Mutations in an antibody Fv modelled against HdeA

The target is the acid stress chaperone HdeA from Gammaproteobacteria: MKKLTLALFISGFALSAQASEYPAKCKELIDLTFEAAELQPEIKAQLGMTKEEMLKVSEDAWKTMSDADKQSALAGCKAAAEQQKQVVEALKAQKK

The starting Fv, numbered sequentially along its heavy (H:) and light (L:) chains, with target residues left unprefixed, is: VH: EVQLVESGGGLVQPGKSLKLSCEASGFISYFSTDHWVRQAPGRGLESVAYIDLTGSIKKYADAVKGRFTVSRDNAKNLLFLQMNILKSEDTAMYYCARNQGRRGYWGQGTMVTVSS VL: DIQMTQSPSSLPASLGDRVTINCQASQDIGYFLNWYQQKPGKAPKLLIYYADKLADGVPSRFSGSGSGRDSSFTISSLESEDIGSYYCQQLRSLPGTFGPGTKLEIK

Backbone model:
């Protein structure tokens, strides 16, 4: 019983820390971008960093952003991830 | 081969407008951060505007806030700078620049001269 | 608003010299700093990104170091093609501000 209560309290603590944590949708956009790069060599050739590097730089930049910019970036990540998912699906369909 | 090419510069009178374009040939462009940077003759580099990879975040130098607007058209691989209410102190070479990690790309610039 | 300074503003040097250019920020910028070279009549070229990472196609004699408020750029052995102006740019507060530049010349 105390473990479950502690986990819920820690989850609430983690939610308050979410304002300082890089969003899952932005991580998803990065993942999808590198998935597209594996499917199309031209995309891969133009990326100037590894996924690990891009994630690190993006997480560092996120920590410096205002709350307003974080909200705008999150909205951008959501829209771009949806579009990138369609790009990845189209590239997979072209690979017969 | 990838490249950036600016256009739209010229000689204009104070108070007038210009729209600069930057064509990003050979890029898959929606995964980059883009910048407009200017350099007055004999002077150093000055940031003008920034636009993020999604176009959702736009930032401007104080000297141009309220007069300049940056935008991008990812389908056409274009970056724009709308310059309104031009002043003599806006006279400069205007570069577009694109950062992708260890790769930084710059155009050769387009000259804007604001003079009566 | 983050102000950037560079020192020296002008740097006469001899071929083979070790050259160091310093850049200071008015606030902590972490690693959000780039270094650029600009040759006369040309567009700038990225040399160093993220304070200490070498850009593609840049010779290994170039290096960057530092974080926070103090950063430096070093050419380990000056070559004739290194003549030009060098700028730091902070990218912590966008659209990013450049330092005033350092003009590197042969003595």
């Amino acid at each position: 019983m105390k473990k479950l209560t502690l986990a819920l309290f820690i989850s609430g603590f983690a939610l308050s820390a979410q304002a300082s944590e890089y969003p899952a949708k932005c991580k998803e956009l990065i993942d999808l971008t590198f998935e597209a790069a594996e499917l199309q060599p031209e995309i891969k050739a133009q990326l100037g960093m590894t996924k690990e590097e891009m994630l690190k730089v993006s997480e560092d930049a996120w920590k410096t952003m205002s709350d307003a910019d974080k909200q705008s970036a999150l909205a951008g990540c959501k829209a771009a991830a949806e579009q990138q998912k369609q790009v990845v699906e189209a590239l997979k369909a072209q690979k017969k | 081969e990838v490249q950036l090419v600016e256009s739209g510069g010229g000689l204009v009178q104070p108070g007038k407008s210009l729209k600069l374009s930057c064509e990003a040939s050979g890029f898959i462009s929606y995964f980059s951060t883009d910048h407009w940077v200017r350099q007055a003759p004999g002077r150093g580099l000055e940031s003008v505007a920034y636009i993020d990879l999604t176009g959702s975040i736009k930032k401007y130098a104080d000297a141009v806030k309220g007069r300049f607007t940056v935008s991008r058209d990812n389908a056409k691989n274009l970056l724009f700078l709308q310059m309104n209410i031009l002043k003599s102190e806006d006279t400069a070479m205007y570069y577009c620049a694109r950062n992708q990690g260890r790769r930084g790309y710059w155009g050769q610039g387009t000259m804007v001269t604001v003079s009566s | 608003d983050i102000q950037m300074t560079q020192s020296p503003s002008s740097l006469p040097a001899s071929l083979g010299d070790r050259v160091t250019i310093n850049c200071q920020a008015s606030q902590d910028i972490g690693y959000f700093l780039n270094w650029y070279q600009q040759k006369p009549g040309k567009a700038p070229k990225l040399l160093i990104y993220y304070a200490d990472k070498l850009a593609d196609g840049v010779p290994s004699r170039f290096s960057g170091s530092g974080s926070g408020r103090d950063s430096s750029f070093t050419i380990s052995s000056l070559e004739s093609e290194d003549i030009g102006s060098y700028y730091c740019q902070q990218l912590r507060s966008l659209p990013g501000t450049f330092g005033p530049g350092t003009k590197l010349e042969i003595k």

All structures and binding outcomes here come from computation rather than experiment.

Trial 1 makes H:S29N in CDR-H1, where the serine has no consistent contact with the target. The variant should bind about as well as the starting design. The asparagine only grazes Q46 and the binder moves somewhat, so the amide appears to add little. The starting sequence remains the working design.

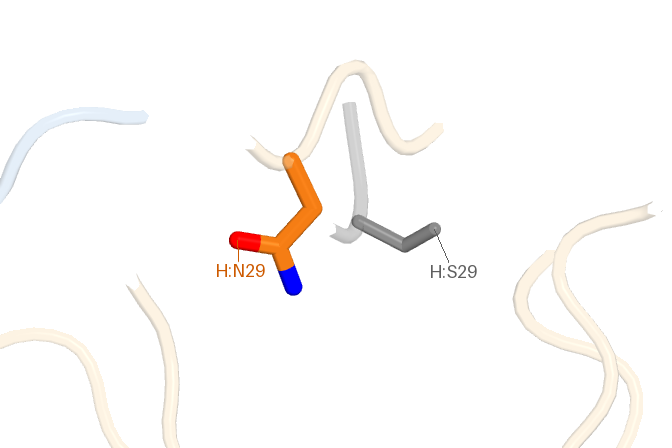
H:S29N is shown with the old side chain gray and the new one orange; target residues, blue in the close-ups, are too distant to be drawn here. Each close-up shows one of several predicted models, with close polar atoms joined by dashes; only those that persist from model to model count as bonds in the text.

Trial 2 makes H:I28T in CDR-H1. The isoleucine rests against E42 and I43 on a target helix and forms a backbone hydrogen bond to Q46. The predicted interaction is essentially unaffected. Threonine keeps only a faint contact with I43, and the contacts do not explain why that loss costs so little. The mutation is not retained.

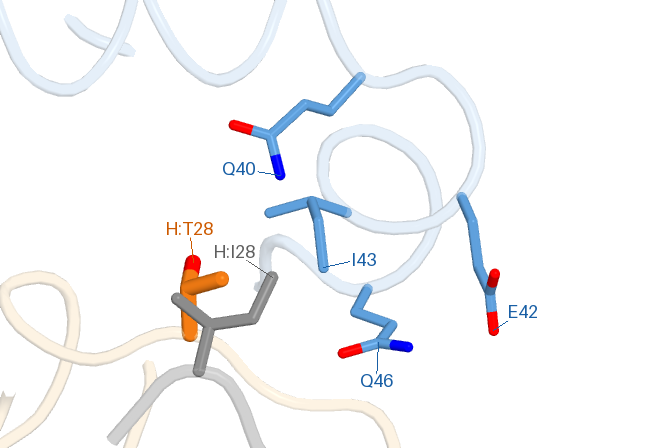
H:I28T is shown with target residues Q40, E42, I43 and Q46.

Trial 3 makes H:S56M in CDR-H2, where the serine hydrogen-bonds to the backbone of S72. Here, predicted binding gets worse. The variant cannot be placed on the target with confidence, so its contacts are unknown. Methionine lacks the hydroxyl and may be too long to sit this close to a helix. Serine stays.

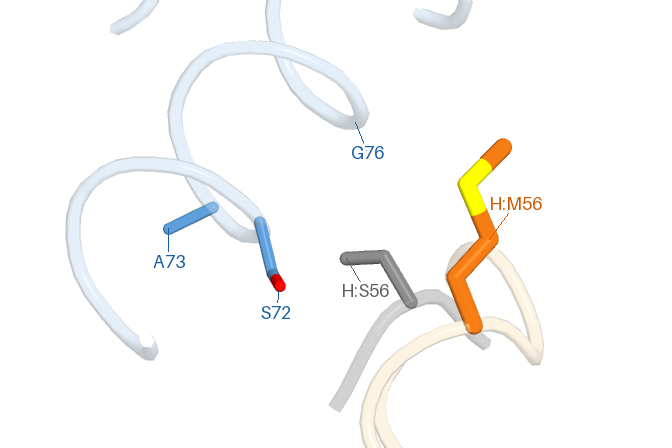
H:S56M is laid onto the earlier design's pose, beside S72, A73 and G76.

Trial 4 makes H:R103K in CDR-H3. The arginine hydrogen-bonds to the backbone of A45 and touches G48, where a target helix runs into a loop. Predicted binding goes up. Lysine lies along Q46, L47 and G48. It keeps the positive charge that suits the exposed carbonyls at a helix end, and its slimmer tip may fit this turn more closely. The variant becomes the working design.

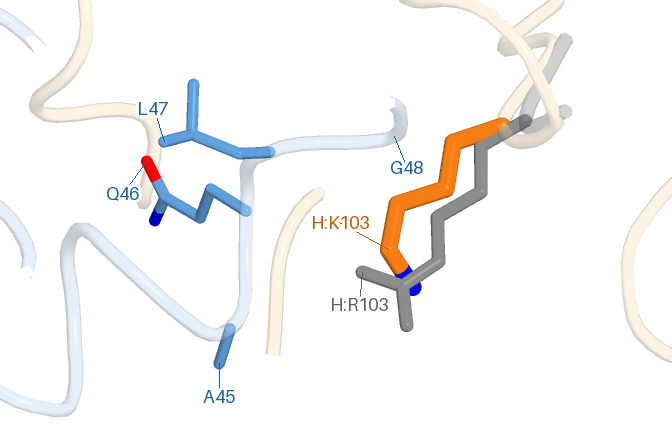
H:R103K is shown with A45, Q46, L47 and G48.

Trial 5 makes H:S29N again, now alongside H:K103, where the serine has a backbone hydrogen bond to Q46. The binding outlook is likely positive. The asparagine holds no lasting target contact, so the contacts do not account for the gain; an effect on the shape of CDR-H1 is possible. Since the same mutation is neutral in trial 1, its value appears to depend on the surrounding sequence. It joins the working design.

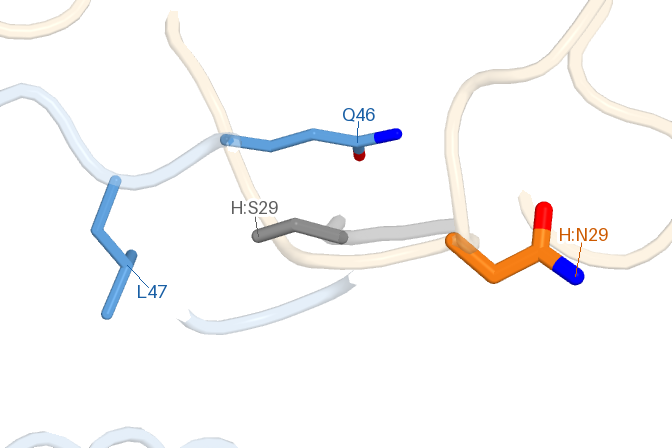
H:S29N is shown with Q46 and L47.

Trial 6 makes H:Q100N in CDR-H3. The glutamine contacts L47 and M54 and hydrogen-bonds to the backbone of G48. The variant should bind less tightly than the working design. Asparagine bonds to the backbone of Q46 and G48 and still touches L47, but it no longer reaches M54. The longer side chain's nonpolar contact may be worth more than the added hydrogen bond, and glutamine is kept.

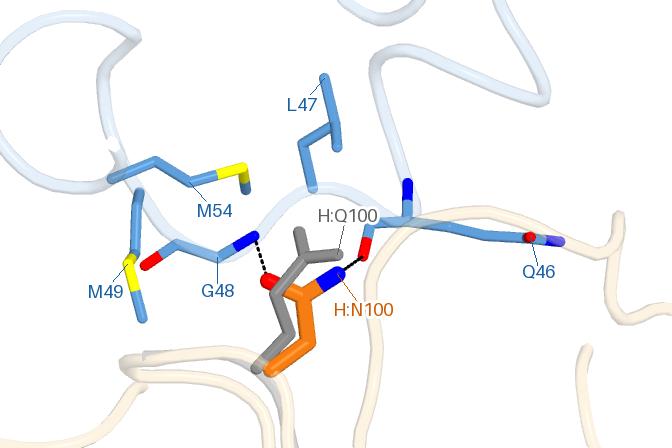
H:Q100N is shown with Q46, L47, G48, M49 and M54.

Trial 7 makes H:G101F in CDR-H3, where the glycine only brushes G48 and M49. The modelled interaction suffers severely. The ring finds hydrophobic partners in L47, M49 and M54, and H:F31 gains T33, but H:V2, H:G26 and H:I28 all lose their hold on Q46. The added bulk probably pushes the binder away from that residue, and the mutation is dropped.

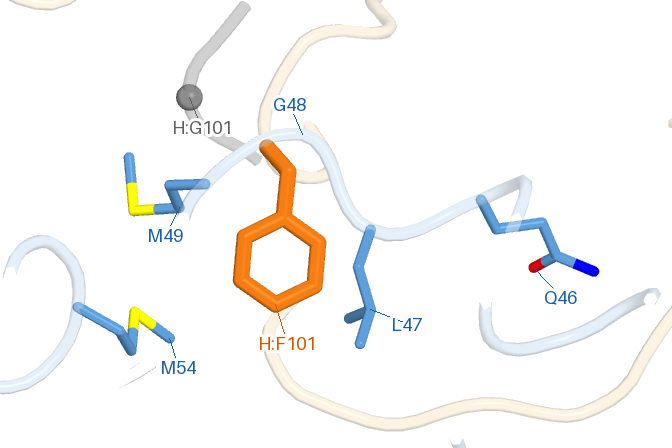
H:G101F is shown with Q46, L47, G48, M49 and M54.

Trial 8 makes H:R102M in CDR-H3. The arginine lies against G48 and hydrogen-bonds to the backbone of L47 and G48, while its own main chain also pairs with G48. In this case, predicted binding gets much worse. Methionine touches only M49, the binder is displaced, and H:Q100 loses L47, G48 and M54. A side chain without hydrogen-bond donors probably cannot secure this loop, so arginine stays.

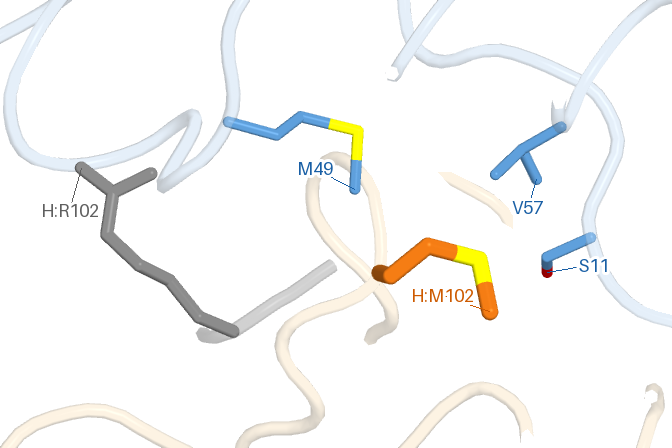
H:R102M is shown with S11, M49 and V57, with the old binder laid onto the new pose.

Trial 9 makes H:G26P in CDR-H1, where the glycine backbone hydrogen-bonds to Q46. Predicted binding goes down. Proline meets I43 instead, and the binder settles so that H:Y30 reaches L29, A80 and Q83. Meanwhile H:I28 loses its bond to Q46, H:F31 leaves L29 and H:Q100 leaves M54. Proline's restricted backbone likely disturbs the loop shape that engages Q46. Glycine is kept.

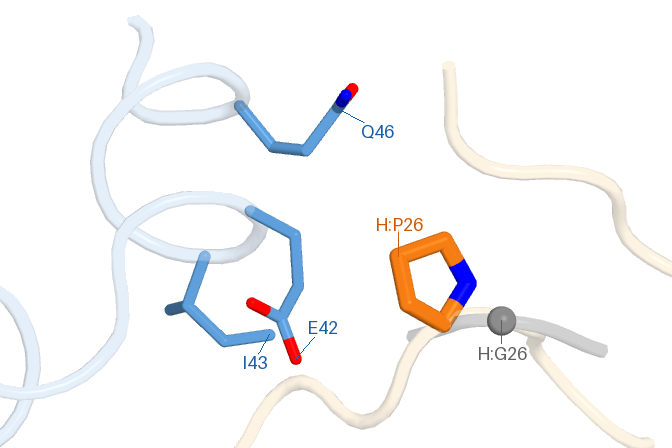
H:G26P is shown with E42, I43 and Q46.

Trial 10 makes H:Y30W in CDR-H1, where the tyrosine leans on I43. The binding outlook is likely neutral. Tryptophan rests on A80 instead, which suggests that either large aromatic ring can find a nonpolar surface among these helices. The working design is unchanged.

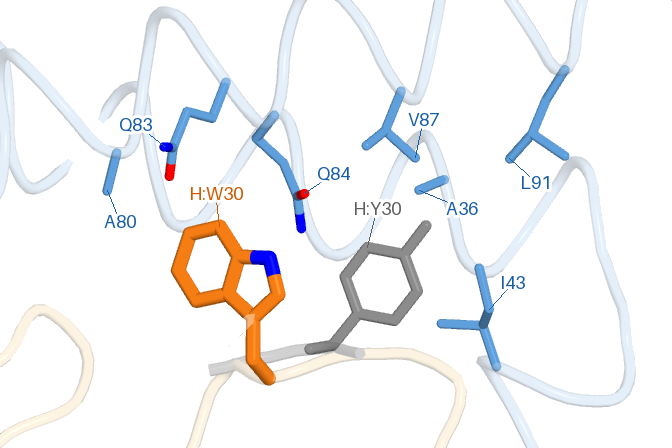
H:Y30W is shown with A36, I43, A80, Q83, Q84, V87 and L91.

Trial 11 makes H:K103V in CDR-H3. In the working design, the lysine hydrogen-bonds to the backbone of A45 and contacts L47 and G48. The variant should bind far less tightly. Valine retains only G48, while H:Q100 loses G48 and M54 and H:F31 loses L29. Unlike lysine and arginine, valine has neither the reach nor the donor group to engage A45, which plausibly loosens the neighboring contacts. Lysine stays.

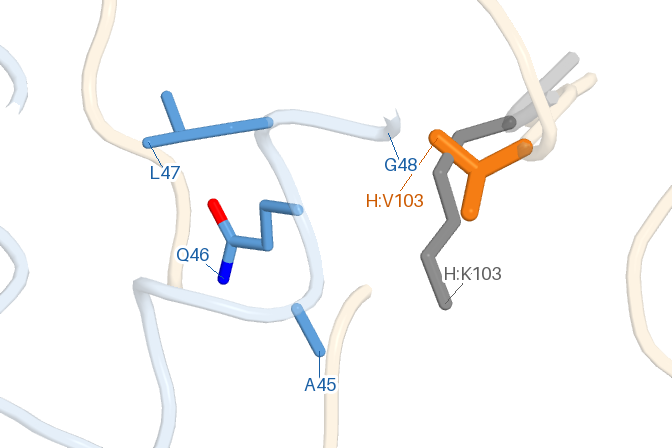
H:K103V is shown with A45, Q46, L47 and G48.

Trial 12 makes L:Y49L in the light-chain framework, where the tyrosine hydrogen-bonds to E53. The interaction is predicted to be largely unaffected. Leucine makes no persistent target contact, but H:R102 forms a salt bridge with E53, and L:Y31 touches V57 and bonds to D60. These gains may offset both the missing tyrosine bond and the loss of H:Q100's contacts with L47, G48 and M54. The mutation is not carried forward.

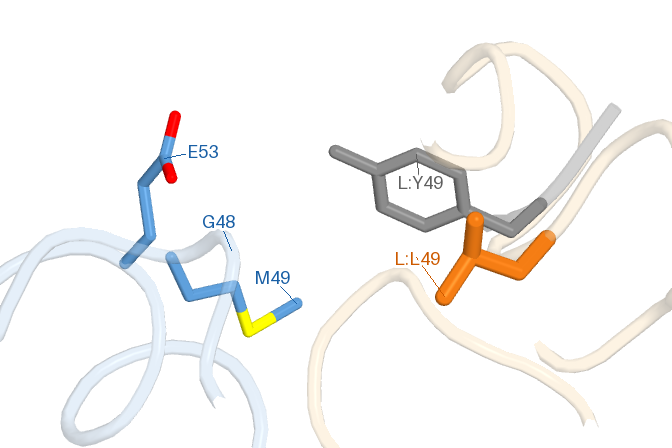
L:Y49L is shown with G48, M49 and E53.

Trial 13 makes H:Y30D, replacing the CDR-H1 tyrosine that contacts I43. With this mutation, predicted binding gets much worse. No reliable placement of the variant emerges, so there are no new contacts to interpret. A short, charged side chain is probably a poor match for a surface that accepts tyrosine and tryptophan. Tyrosine is retained.

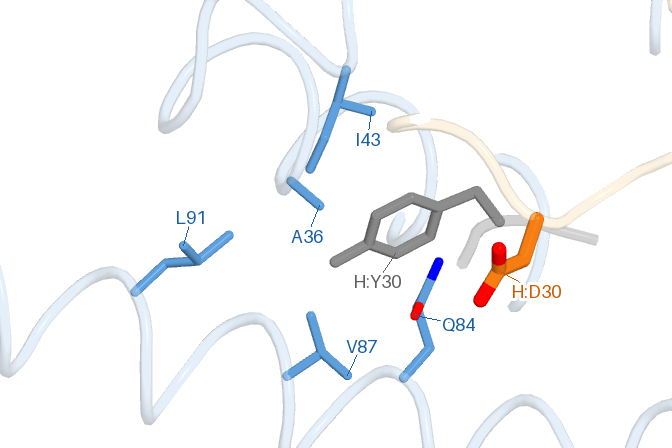
H:Y30D is laid onto the earlier design's pose, beside A36, I43, Q84, V87 and L91.

Trial 14 makes H:Y30S at the same position next to I43. Predicted binding goes down sharply. Serine finds no regular partner on the target, and the binder changes position. Because serine is uncharged, the missing ring is a likelier common cause than charge for this result and that of aspartate. The working design stands.

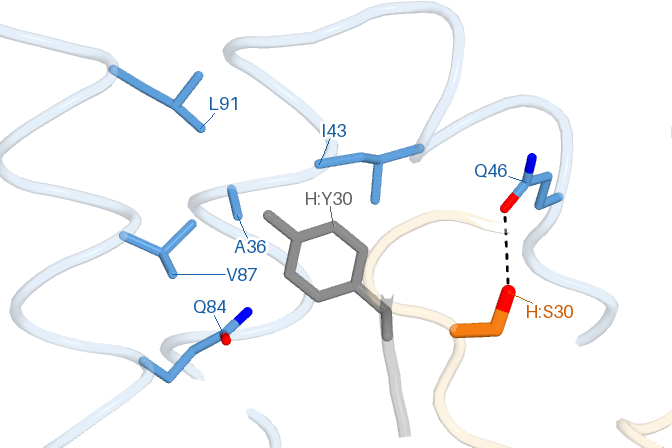
H:Y30S is shown with A36, I43, Q46, Q84, V87 and L91.

Trial 15 makes H:F27E in CDR-H1, where the phenylalanine has only a marginal contact with Q46. The binding outlook is likely strongly negative. Glutamate does not engage the target, and the binder adopts a different pose. So slight a lost contact cannot explain the result. An aromatic residue here commonly supports CDR-H1 from within, and a charge may upset that support. Phenylalanine stays.

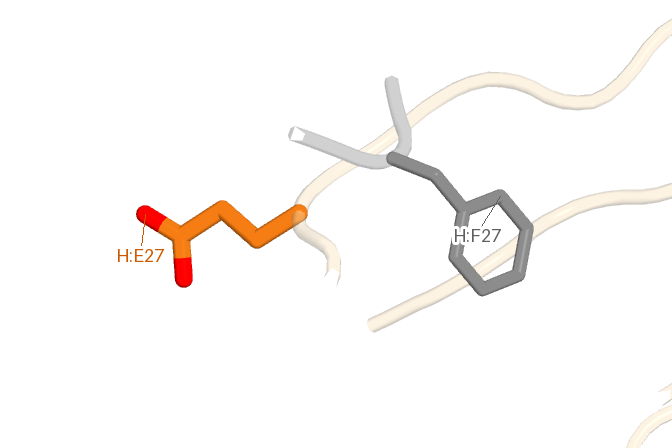
H:F27E is shown with the old binder laid onto the new pose and no target residue close enough to be drawn.

Trial 16 makes H:I57H in CDR-H2, where the isoleucine sits against D69 and A73. The variant should bind far less tightly than the working design. Histidine hydrogen-bonds to D69 and touches S72 but gives up A73, and the binder moves, bringing H:Y30 onto Q46. The new polar contacts apparently do not replace the fit of a branched aliphatic side chain on this helix. The mutation is dropped.

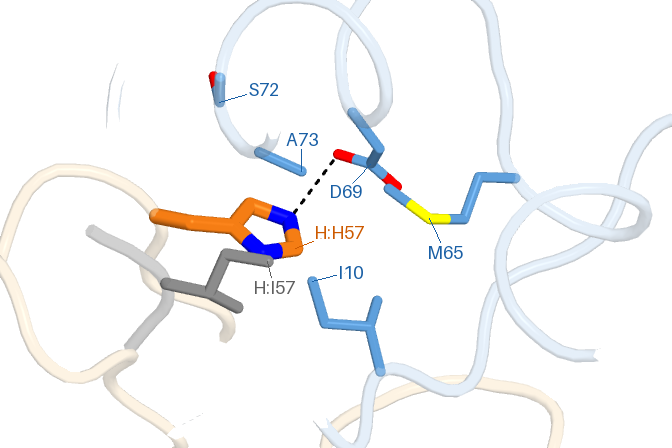
H:I57H is shown with I10, M65, D69, S72 and A73.

Trial 17 makes H:Y30N, again replacing the tyrosine that lies on I43. The predicted interaction suffers badly. The modelled placement is too uncertain to assign contacts. Asparagine behaves like aspartate and serine, supporting the inference that this position needs a large ring more than a polar group. Tyrosine remains.

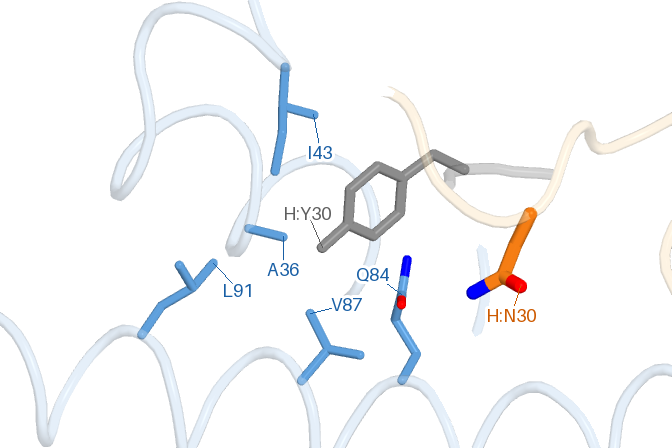
H:Y30N is laid onto the earlier design's pose, beside A36, I43, Q84, V87 and L91.

Trial 18 makes L:Y50V in CDR-L2, where the tyrosine contacts V57 and hydrogen-bonds to D60. Here, predicted binding gets better. Valine only skims V57, but L:Y31 now lies against D60 and hydrogen-bonds to it. Removing one ring may give the other room for a more favorable approach. The variant becomes the working design.

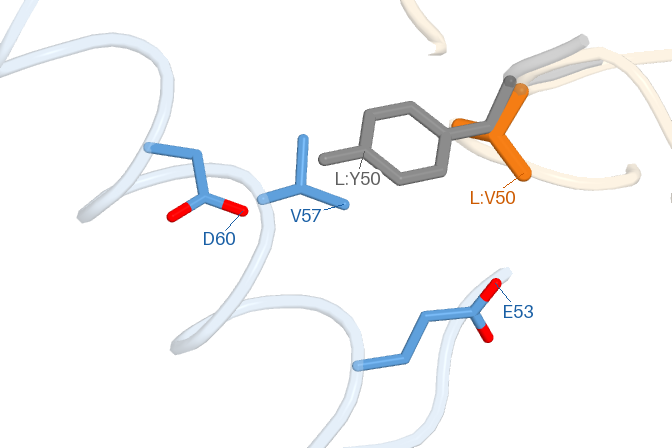
L:Y50V is shown with E53, V57 and D60.

The best design overall carries H:S29N, H:R103K and L:Y50V. It is predicted to bind far better than the starting design, and its interface is modelled with confidence. Its sequence is: VH: EVQLVESGGGLVQPGKSLKLSCEASGFINYFSTDHWVRQAPGRGLESVAYIDLTGSIKKYADAVKGRFTVSRDNAKNLLFLQMNILKSEDTAMYYCARNQGRKGYWGQGTMVTVSS VL: DIQMTQSPSSLPASLGDRVTINCQASQDIGYFLNWYQQKPGKAPKLLIYVADKLADGVPSRFSGSGSGRDSSFTISSLESEDIGSYYCQQLRSLPGTFGPGTKLEIK

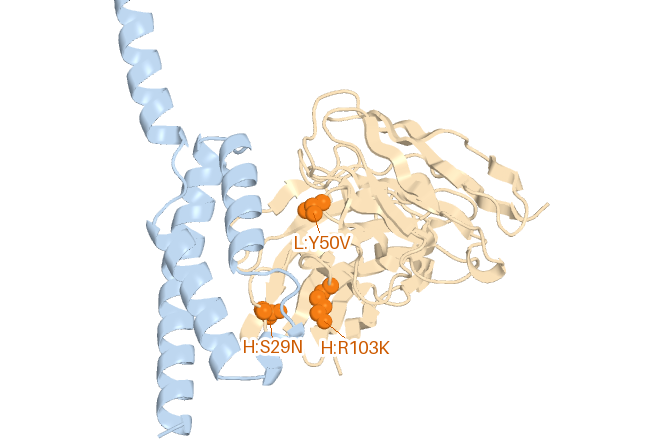
The final complex shows the target in pale blue, the binder in pale orange and the side chains that differ from the start as orange spheres.

The predictions favor, above all, a close hold on the target's turn from A45 to G48. Its backbone suits long hydrogen-bond donors: glutamine at H:100, arginine at H:102 and lysine, in preference to arginine, at H:103. Glycine is favored over phenylalanine at H:101 and over proline at H:26, preserving the approach of H:V2, H:G26 and H:I28 to Q46.

In CDR-H1, the models favor phenylalanine at H:27 and a large aromatic at H:30, although neither has a firm contact in the final complex. Asparagine helps at H:29 once H:K103 is present, and H:28 tolerates threonine. H:F31 covers the hydrophobic L29, I30 and M54, but is not itself varied. The helix from D69 to G76 is best served by a small polar residue at H:56 and an aliphatic one at H:57, with H:K59 forming a salt bridge to D69.

On the light chain, the predictions favor valine at L:50, with L:Y31 and L:F32 meeting D60, while the bond from L:Y49 to E53 appears dispensable. They disfavor shortened or nonpolar replacements for the CDR-H3 donors, small polar residues in place of the tested CDR-H1 rings, and new contacts gained at the expense of those around Q46 and G48.